Student: How does the starting design, an 82-residue minibinder, sit on its target, a bacterial 4-hydroxy-2-ketovalerate aldolase?

Target: MKNIPTILECTLRDGSYEIDFQFSKKQTSDICKALDTAGFELIEVGHGVGLGASEKNIGVALETDEVYMEAAANNVKNGKWGMFAIPGIAEKHHLDIASDYDMDFIRIGSTIEDFPKSSEFIDKAKSLSMMTCVNFMKSYTSKPEKLAIASSAAFEMGVDVVYVVDSAGGMLPNEVKNYVEAIKAENTNAIVGFHGHNNLGLGIGNALAALNAGASIIDTSLQGFGRSAGNTTTEQMLGCLARMGIEGKIDPIVVMDIGEELIKPLIEKRGLTSLDTVSGISLFHSSYMPTIHDMSVKYRVDPRLLIVSVCSEDIVNANAELVEKHAKLIAEENNKKGAWKPSYKNYFINEQASL

Starting binder: SSDWSSFADFSSAESVEDYVELAEEMIELIQSGSDDEESRKRKKTLLKYLLFLSADFREKNPSDEVTDLIQEIADALDDLEN

In silico complex, binder last:
């Protein structure tokens, strides 16, 4: 019997970055209904940064968290719906509110280093009977064995699913394989998901590597609509499963129509951008892109070289002091060779809230 | 999950001495639990996590004290394996 992977459809959450968190209630309702009718079992909604982000001015969404919850609760009838949270941005009372709307699952974002701090938030989610996922953000910043130990800790706290997360879209298929295998070696019964981005065009390739290594849940978005260069593309993932002879309930043609009708009109990018590619090359997280913009303008330096230079020192935390340091270094080198001259007009597309 | 809540306190350590004090308290807490198979697996997970955190801390804060701590954690892991 063929193993059918579960797709977690994250268009409405990760995709919200592409439109500065401006999904309306109507858009959320229509997309939830369309995905649910098409047979998606797991549908993620809400602010791209997660519960409570608007309240803390980390990108102010068009609707409140409660409006997104209401839209999902009223329109996801056959599947399950959930939201994302980063403990510290989200508080325990946000889970109480979500429970009042019968939210089915919560995705908890944490780095491996900070993960023990999530334990009380996880306890709260479990006490409310939510299916609990942990997304180890920037998984590639730690070795596979460290992620495996963090995953064991998560399962001991009662977490149901752990995720390998390619936040910068820079992981390679063999790397993804190694992380998934390390988790499964430490816990043979682990339910492992993969959350990818497409900065190097590897969203699908990495998803397939994860499945072959024993992952069972793949995050996807319609049209690849998502932060940075986008997520693993839902329509293409379904196409890959069909080519592999894996029969599922979801008709790829129906989903292609949904993507074309409801998501494609929202897409402003045409083709790829060089900043998205450099982000993948450098393992750079796009949340720091506004700082790259400001310093590249201030010092008149190539933002692509600035990303490379910053990430040669620190791929985890590109704070303003670090970025300015490297911008100055590049500007000094430019004084020896002449000022940088941009080769095209639009290097930046604002896709992320400032922190 | 009181063990993991106590584990989170390491983010507040401002000095090598503070870090080592917190880590020693955590080692003692981990070792005080029961000896059944589930408890032993949990103890191993906690000690391995503490080991990785301590290695990260030493990289940023090199010292003989943290090196000695790392050896103590490794010894505690060996004791659980025997």
């Amino acid at each position: 019997m063929k193993n059918i992977p579960t797709i977690l459809e994250c268009t409405l959450r990760d995709g919200s970055y592409e439109i500065d968190f401006q999904f309306s209630k109507k858009q959320t309702s229509d997309i939830c209904k369309a995905l649910d009718t098409a047979g998606f079992e797991l549908i993620e909604v809400g602010h791209g940064v997660g519960l409570g982000a608007s309240e803390k001015n980390i990108g102010v969404a068009l609707e409140t968290d409660e409006v997104y919850m209401e839209a999902a609760a009223n329109n996801v009838k056959n599947g399950k719906w959930g939201m994302f949270a980063i403990p510290g941005i989200a508080e325990k009372h946000h889970l109480d509110i979500a429970s009042d709307y019968d939210m089915d699952f919560i995705r908890i974002g944490s780095t491996i280093e900070d993960f023990p701090k999530s334990s009380e938030f996880i306890d709260k989610a479990k006490s409310l009977s939510m299916m609990t996922c942990v997304n180890f953000m920037k998984s590639y910043t730690s070795k596979p064995e460290k992620l495996a130990i963090a995953s064991s800790a998560a399962f001991e706290m009662g977490v149901d699913v752990v995720y390998v997360v390619d936040s910068a879209g820079g992981m390679l298929p063999n790397e993804v394989k190694n992380y998934v295998e390390a988790i499964k070696a430490e816990n043979t019964n682990a339910i492992v998901g993969f959350h990818g981005h497409n900065n190097l065009g590897l969203g699908i390739g990495n998803a397939l590597a994860a499945l072959n290594a024993g992952a069972s849940i793949i995050d996807t978005s319609l049209q690849g609509f998502g932060r940075s260069a986008g997520n693993t593309t839902t329509e293409q993932m379904l196409g890959c499963l069909a080519r592999m002879g894996i029969e599922g309930k979801i008709d790829p043609i129906v989903v292609m129509d949904i993507g074309e009708e409801l998501i494609k009109p929202l897409i402003e990018k045409r083709g790829l951008t060089s900043l998205d590619t450099v982000s993948g090359i450098s393992l750079f997280h796009s949340s720091y892109m506004p700082t790259i913009h400001d310093m590249s303008v201030k010092y008149r330096v190539d933002p692509r070289l600035l990303i490379v230079s910053v990430c040669s020192e620190d791929i985890v935390n590109a704070n303003a002091e670090l970025v300015e340091k490297h911008a100055k270094l590049i500007a000094e080198e430019n004084n020896k060779k002449g000022a940088w001259k941009p080769s095209y007009k639009n290097y930046f597309i604002n896709e992320q809230a400032s922190l | 999950s009181s063990d993991w809540s106590s584990f989170a306190d390491f983010s507040s350590a401002e000095s090598v001495e503070d870090y080592v004090e917190l880590a020693e308290e955590m080692i003692e807490l981990i070792q005080s639990g029961s000896d059944d198979e589930e408890s032993r697996k949990r103890k191993k997970t906690l000690l391995k996590y503490l080991l990785f955190l301590s290695a990260d801390f030493r990289e940023k804060n090199p010292s003989d004290e943290v090196t000695d701590l790392i050896q103590e954690i490794a010894d505690a892991l060996d004791d659980l394996e025997n």

Tutor: Its first and third helices lie against a helical patch. Binder Trp4, Phe7, Ala8, Tyr49 and Phe52 cover a largely nonpolar surface that includes target Pro116, Ile149, Ala153 and Met157, while binder Asp56 forms a salt bridge with target Lys146. All structures and outcomes here are computed, not measured.

Student: With that design as the template, is swapping Ser11 to Val likely to hurt the interaction?

Tutor: No, it is predicted to help. In the first helix, serine only grazes target Lys117, whereas valine rests against both Lys117 and Pro116. That nonpolar fit probably outweighs the hydrogen bonds lost from binder Ser1 and Thr45. This variant becomes the template.

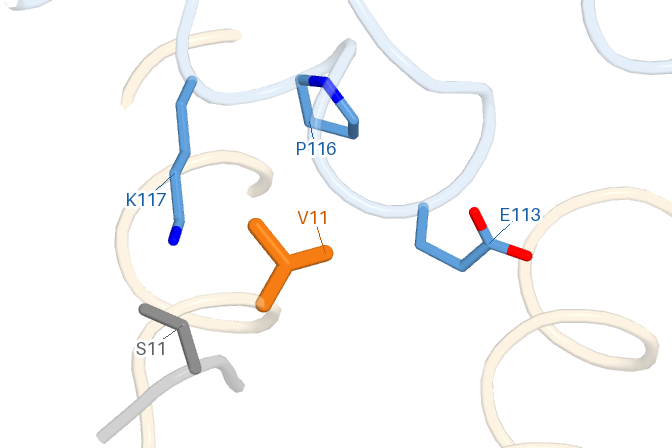
Binder Ser11 to Val near target Pro116 and Lys117, with the old side chain gray, the new one orange and target residues blue. Here and below, any dashes link polar atoms that lie close in one sampled model; some don't hold up in repeat predictions, and the text doesn't count them.

Student: Is the Ser6 to Leu variant a weaker or stronger partner?

Tutor: Stronger, by prediction, so it is carried forward. Neither residue keeps contact with the target, so the contacts don't explain it. Leucine may stabilize the first helix.

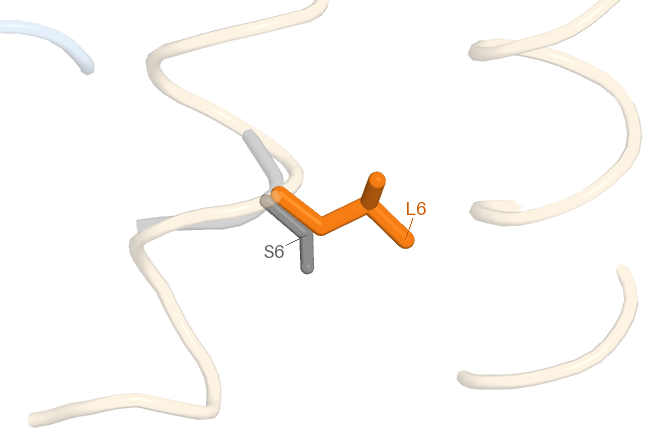
Binder Ser6 to Leu, with no target residue close enough to draw.

Student: Would a variant with Ser5 to Gln, Lys48 to Arg and Phe52 to Met outcompete the template?

Tutor: Yes, it is expected to, and it takes over. In the third helix, Arg48 keeps lysine's contact with target Ile149 and adds a salt bridge to target Glu186. Met52 gives up target Glu145 but stays on Lys146 and Ile149. Gln5, like serine, only brushes the target. The bridge is a plausible cause, though no swap is isolated.

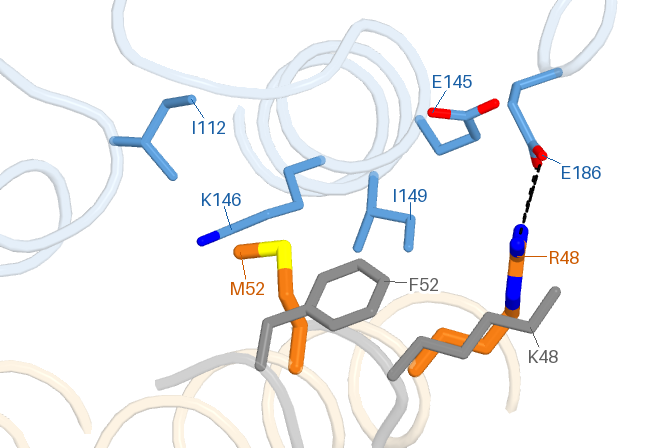
Binder Phe52 to Met and Lys48 to Arg near target Lys146, Ile149 and Glu186.

Student: Is Lys41 to Arg likely to hurt?

Tutor: No, predicted binding stays about the same. This third-helix swap preserves the charge, and neither side chain holds on to the target here. The template is unchanged.

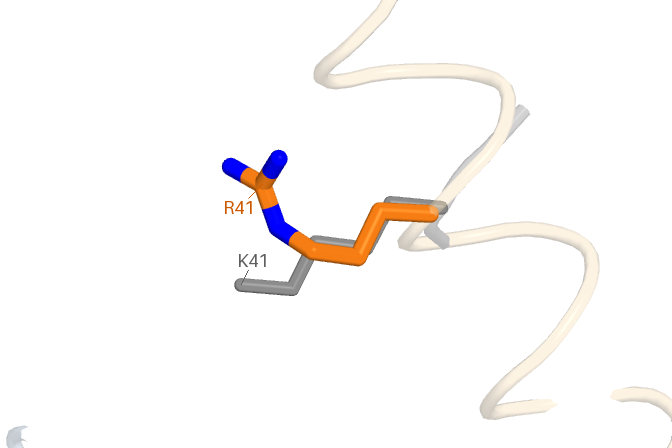
Binder Lys41 to Arg, with no target residue within drawing range.

Student: Does Leu69 to Val make a weaker or stronger partner?

Tutor: Apparently neither, in the model. The position is in the fourth helix, off the interface, and seems to tolerate the smaller side chain. Leu69 stays.

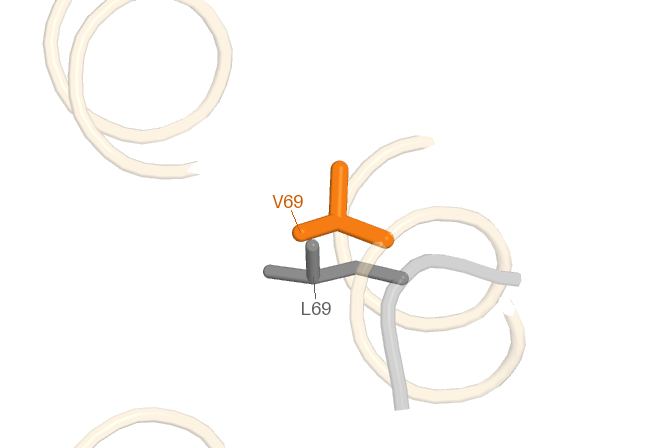
Binder Leu69 to Val, with no target residue nearby to show.

Student: Would Arg42 to Leu, Tyr49 to His and Met52 to Leu together beat the template?

Tutor: No, they are predicted to lose badly, with no reliable placement on the target. In the template, Arg42 touches target Glu156 and Met52 covers target Lys146 and Ile149. Tyr49 spans target Pro116, Ile149, Ala150 and Ala153 and hydrogen-bonds to the backbone of Ile112. Smaller, more polar histidine may fill that space poorly, but all three third-helix swaps are suspects.

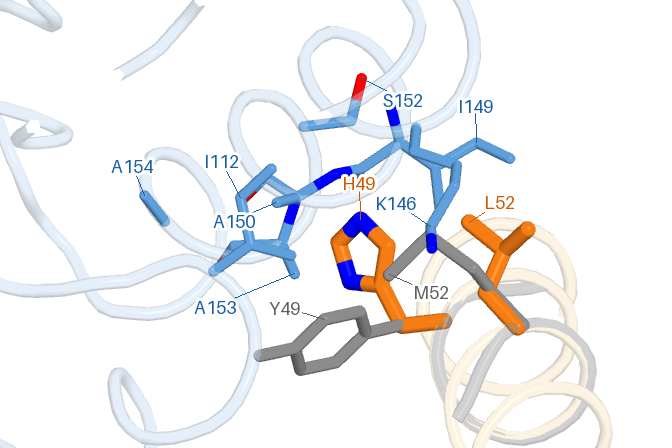
Binder Tyr49 to His and Met52 to Leu, laid onto the template's pose near target Ile112, Lys146, Ile149 and Ala153.

Student: Is Arg42 to Met, on its own, likely to hurt?

Tutor: Yes, it likely weakens binding, so Arg42 stays. Methionine still lies against target Glu156, which suggests that arginine's positive charge is what matters beside this acidic residue.

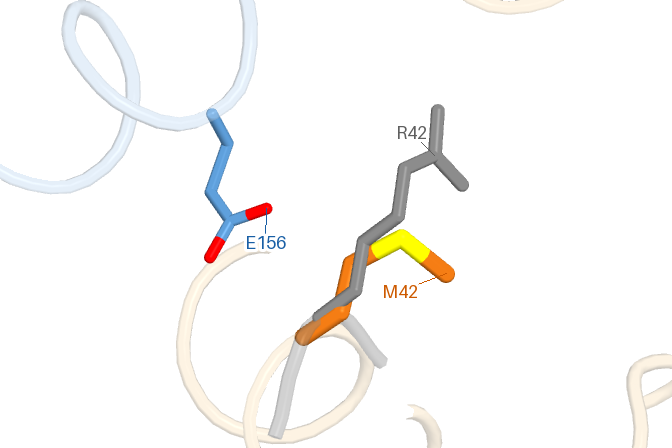
Binder Arg42 to Met beside target Glu156.

Student: Is a variant with Ser1 to Ala, Arg42 to Leu and Asp56 to Tyr weaker or stronger?

Tutor: Weaker, the prediction says, and it is set aside. Ala1 loses a backbone hydrogen bond to target Asp123, and Leu42 puts another uncharged side chain against target Glu156. In the third helix, Tyr56 trades the salt bridge with target Lys146 for contact with target Glu113 and a hydrogen bond to target Ser142. Neither those nor a new bridge from binder Lys60 to Glu113 appears to repay the losses.

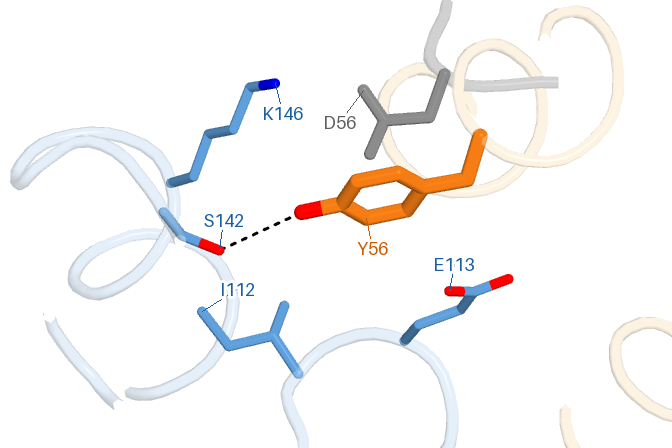
Binder Asp56 to Tyr near target Glu113, Ser142 and Lys146.

Student: Would Val11 to Leu outcompete the template?

Tutor: No, it is expected to lose, so Val11 remains. Leucine keeps target Pro116 and Lys117 and also reaches Asp114. More contact need not help: the longer side chain may crowd the site or shield that aspartate from water.

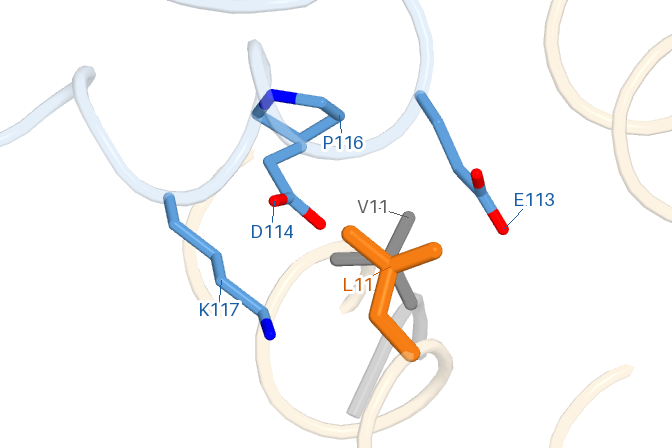
Binder Val11 to Leu near target Asp114, Pro116 and Lys117.

Student: Are Trp4 to Tyr, Ala8 to Ser, Met52 to Ile and Leu53 to Tyr likely to hurt?

Tutor: Yes, predicted binding falls sharply, and no trustworthy pose emerges. The template's Trp4 covers target Ser119, Ala153 and Met157, and tyrosine offers less nonpolar surface. Branched isoleucine may not follow methionine along target Lys146 and Ile149. Ala8 and Leu53 only skim the target beforehand. The blame can't be divided, and the template stands.

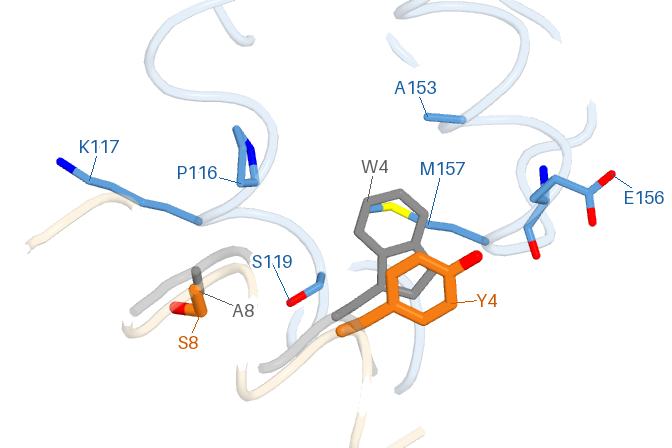
Binder Trp4 to Tyr and Ala8 to Ser near target Pro116, Ser119, Ala153 and Met157.

Student: Is Ser54 to Asn a weaker or stronger partner?

Tutor: Weaker, as modelled, so it is dropped. Neither residue has lasting target contact, and binder Trp4 even gains a backbone hydrogen bond to target Ser119. The contacts leave this unexplained, though asparagine may suit the third helix less well.

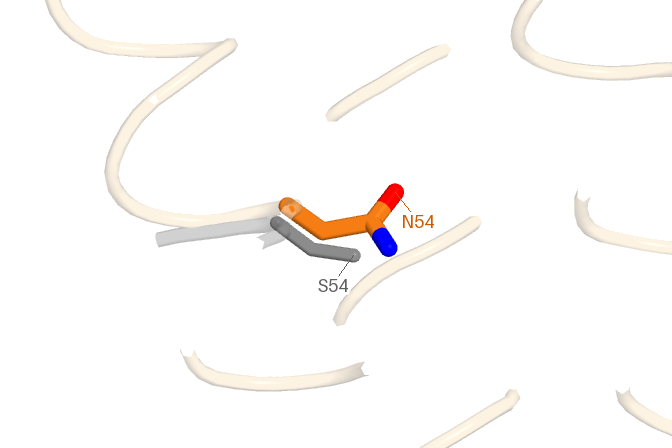
Binder Ser54 to Asn, with no target residue close enough to appear.

Student: Would Phe10 to Leu, Ser34 to Gly, Lys41 to Arg and Thr45 to Ile outcompete the template?

Tutor: Yes, by prediction, and this becomes the template. Arg41 now forms a salt bridge with target Glu156, while Ile45 takes over threonine's contacts with target Ser152 and Glu156 using a more nonpolar side chain. Positions 10 and 34 stay off the interface. Since Arg41 alone makes little difference, its bridge seems to depend on the accompanying swaps.

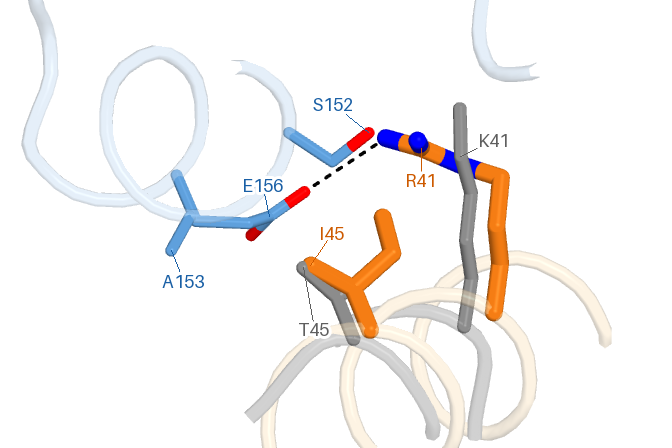
Binder Thr45 to Ile and Lys41 to Arg near target Ser152, Ala153 and Glu156.

Student: Are Ser2 to Phe, Glu24 to Asn and Leu46 to Ile likely to hurt?

Tutor: No, they should help according to the model, and they are kept. None of the new residues has steady target contact, and position 46 loses its faint touch on target Glu156. The binder may sit a little differently: Gln5 now hydrogen-bonds to target Ser119 and lies against Glu120, while Leu53 meets target Pro116 as Phe7 and Tyr49 ease off it.

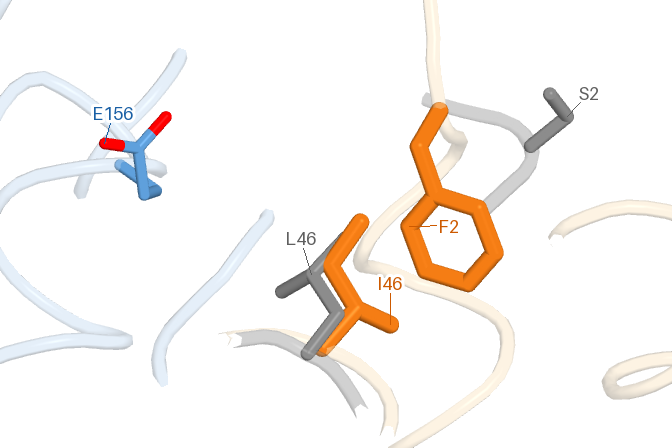
Binder Leu46 to Ile and Ser2 to Phe, with target Glu156.

Student: Is a variant with Gln5 to Gly, Phe7 to Met, Arg48 to Phe and Asp56 to Met weaker or stronger?

Tutor: Much weaker, it is predicted. Gly5 loses the hydrogen bond to target Ser119, and positions 48 and 56 lose their salt bridges to target Glu186 and Lys146. Met7, Phe48 and Met56 settle against target Pro116, Ile149 and Glu113 respectively, but that packing seems a poor exchange for the polar pairings. The template stays.

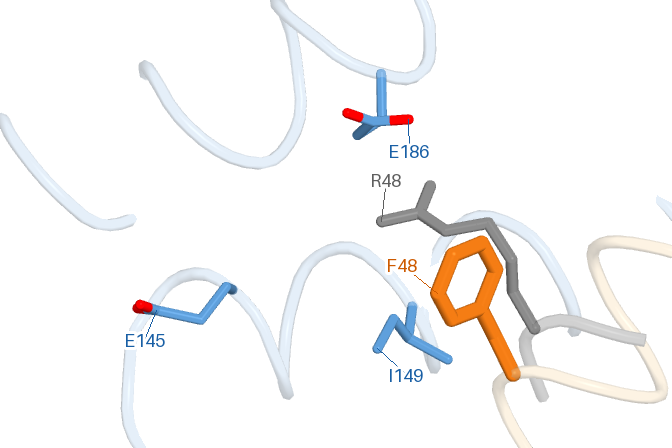
Binder Arg48 to Phe near target Glu145, Ile149 and Glu186.

Student: Which design is best overall?

Tutor: The template that took on Phe2, Asn24 and Ile46. Its interface is confidently modelled, and its predicted binding is far better than the starting design's.

Final binder: SFDWQLFADLVSAESVEDYVELANEMIELIQSGGDDEESRRRKKIILRYLLMLSADFREKNPSDEVTDLIQEIADALDDLEN

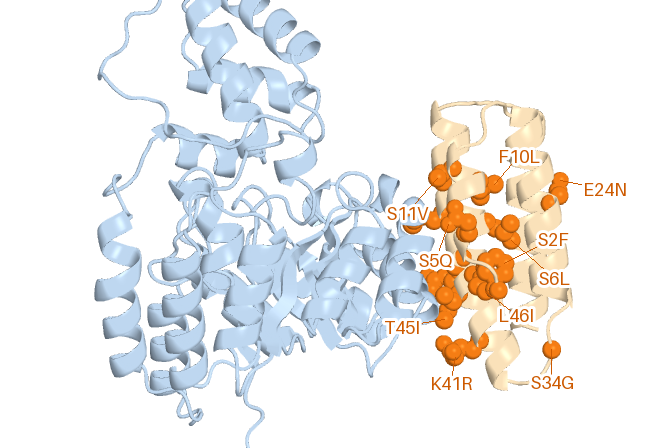
The whole final complex, with the target pale blue, the binder pale orange and side chains that differ from the start as orange spheres.

Student: What does this target want from a binder?

Tutor: The predictions favor a nonpolar center with matched polar partners around it. In the center, large Trp4 and Tyr49 and flexible Met52 cover the surface around target Ile149, Ala153 and Met157. Compact Val11 and Leu53 meet target Pro116, and Ile45 meets target Ser152. At the edges, Arg41 and Arg42 pair with target Glu156, Arg48 with target Glu186 and Asp56 with target Lys146, while Gln5 hydrogen-bonds to target Ser119.

The clearest things to avoid, each resting on a single swap, are removing the charge at 42, enlarging Val11 to leucine and placing asparagine at 54. The predictions also disfavor shrinking the aromatics at 4 and 49 or trading the charges at 48 and 56 for uncharged bulk, though that evidence comes only from combined swaps.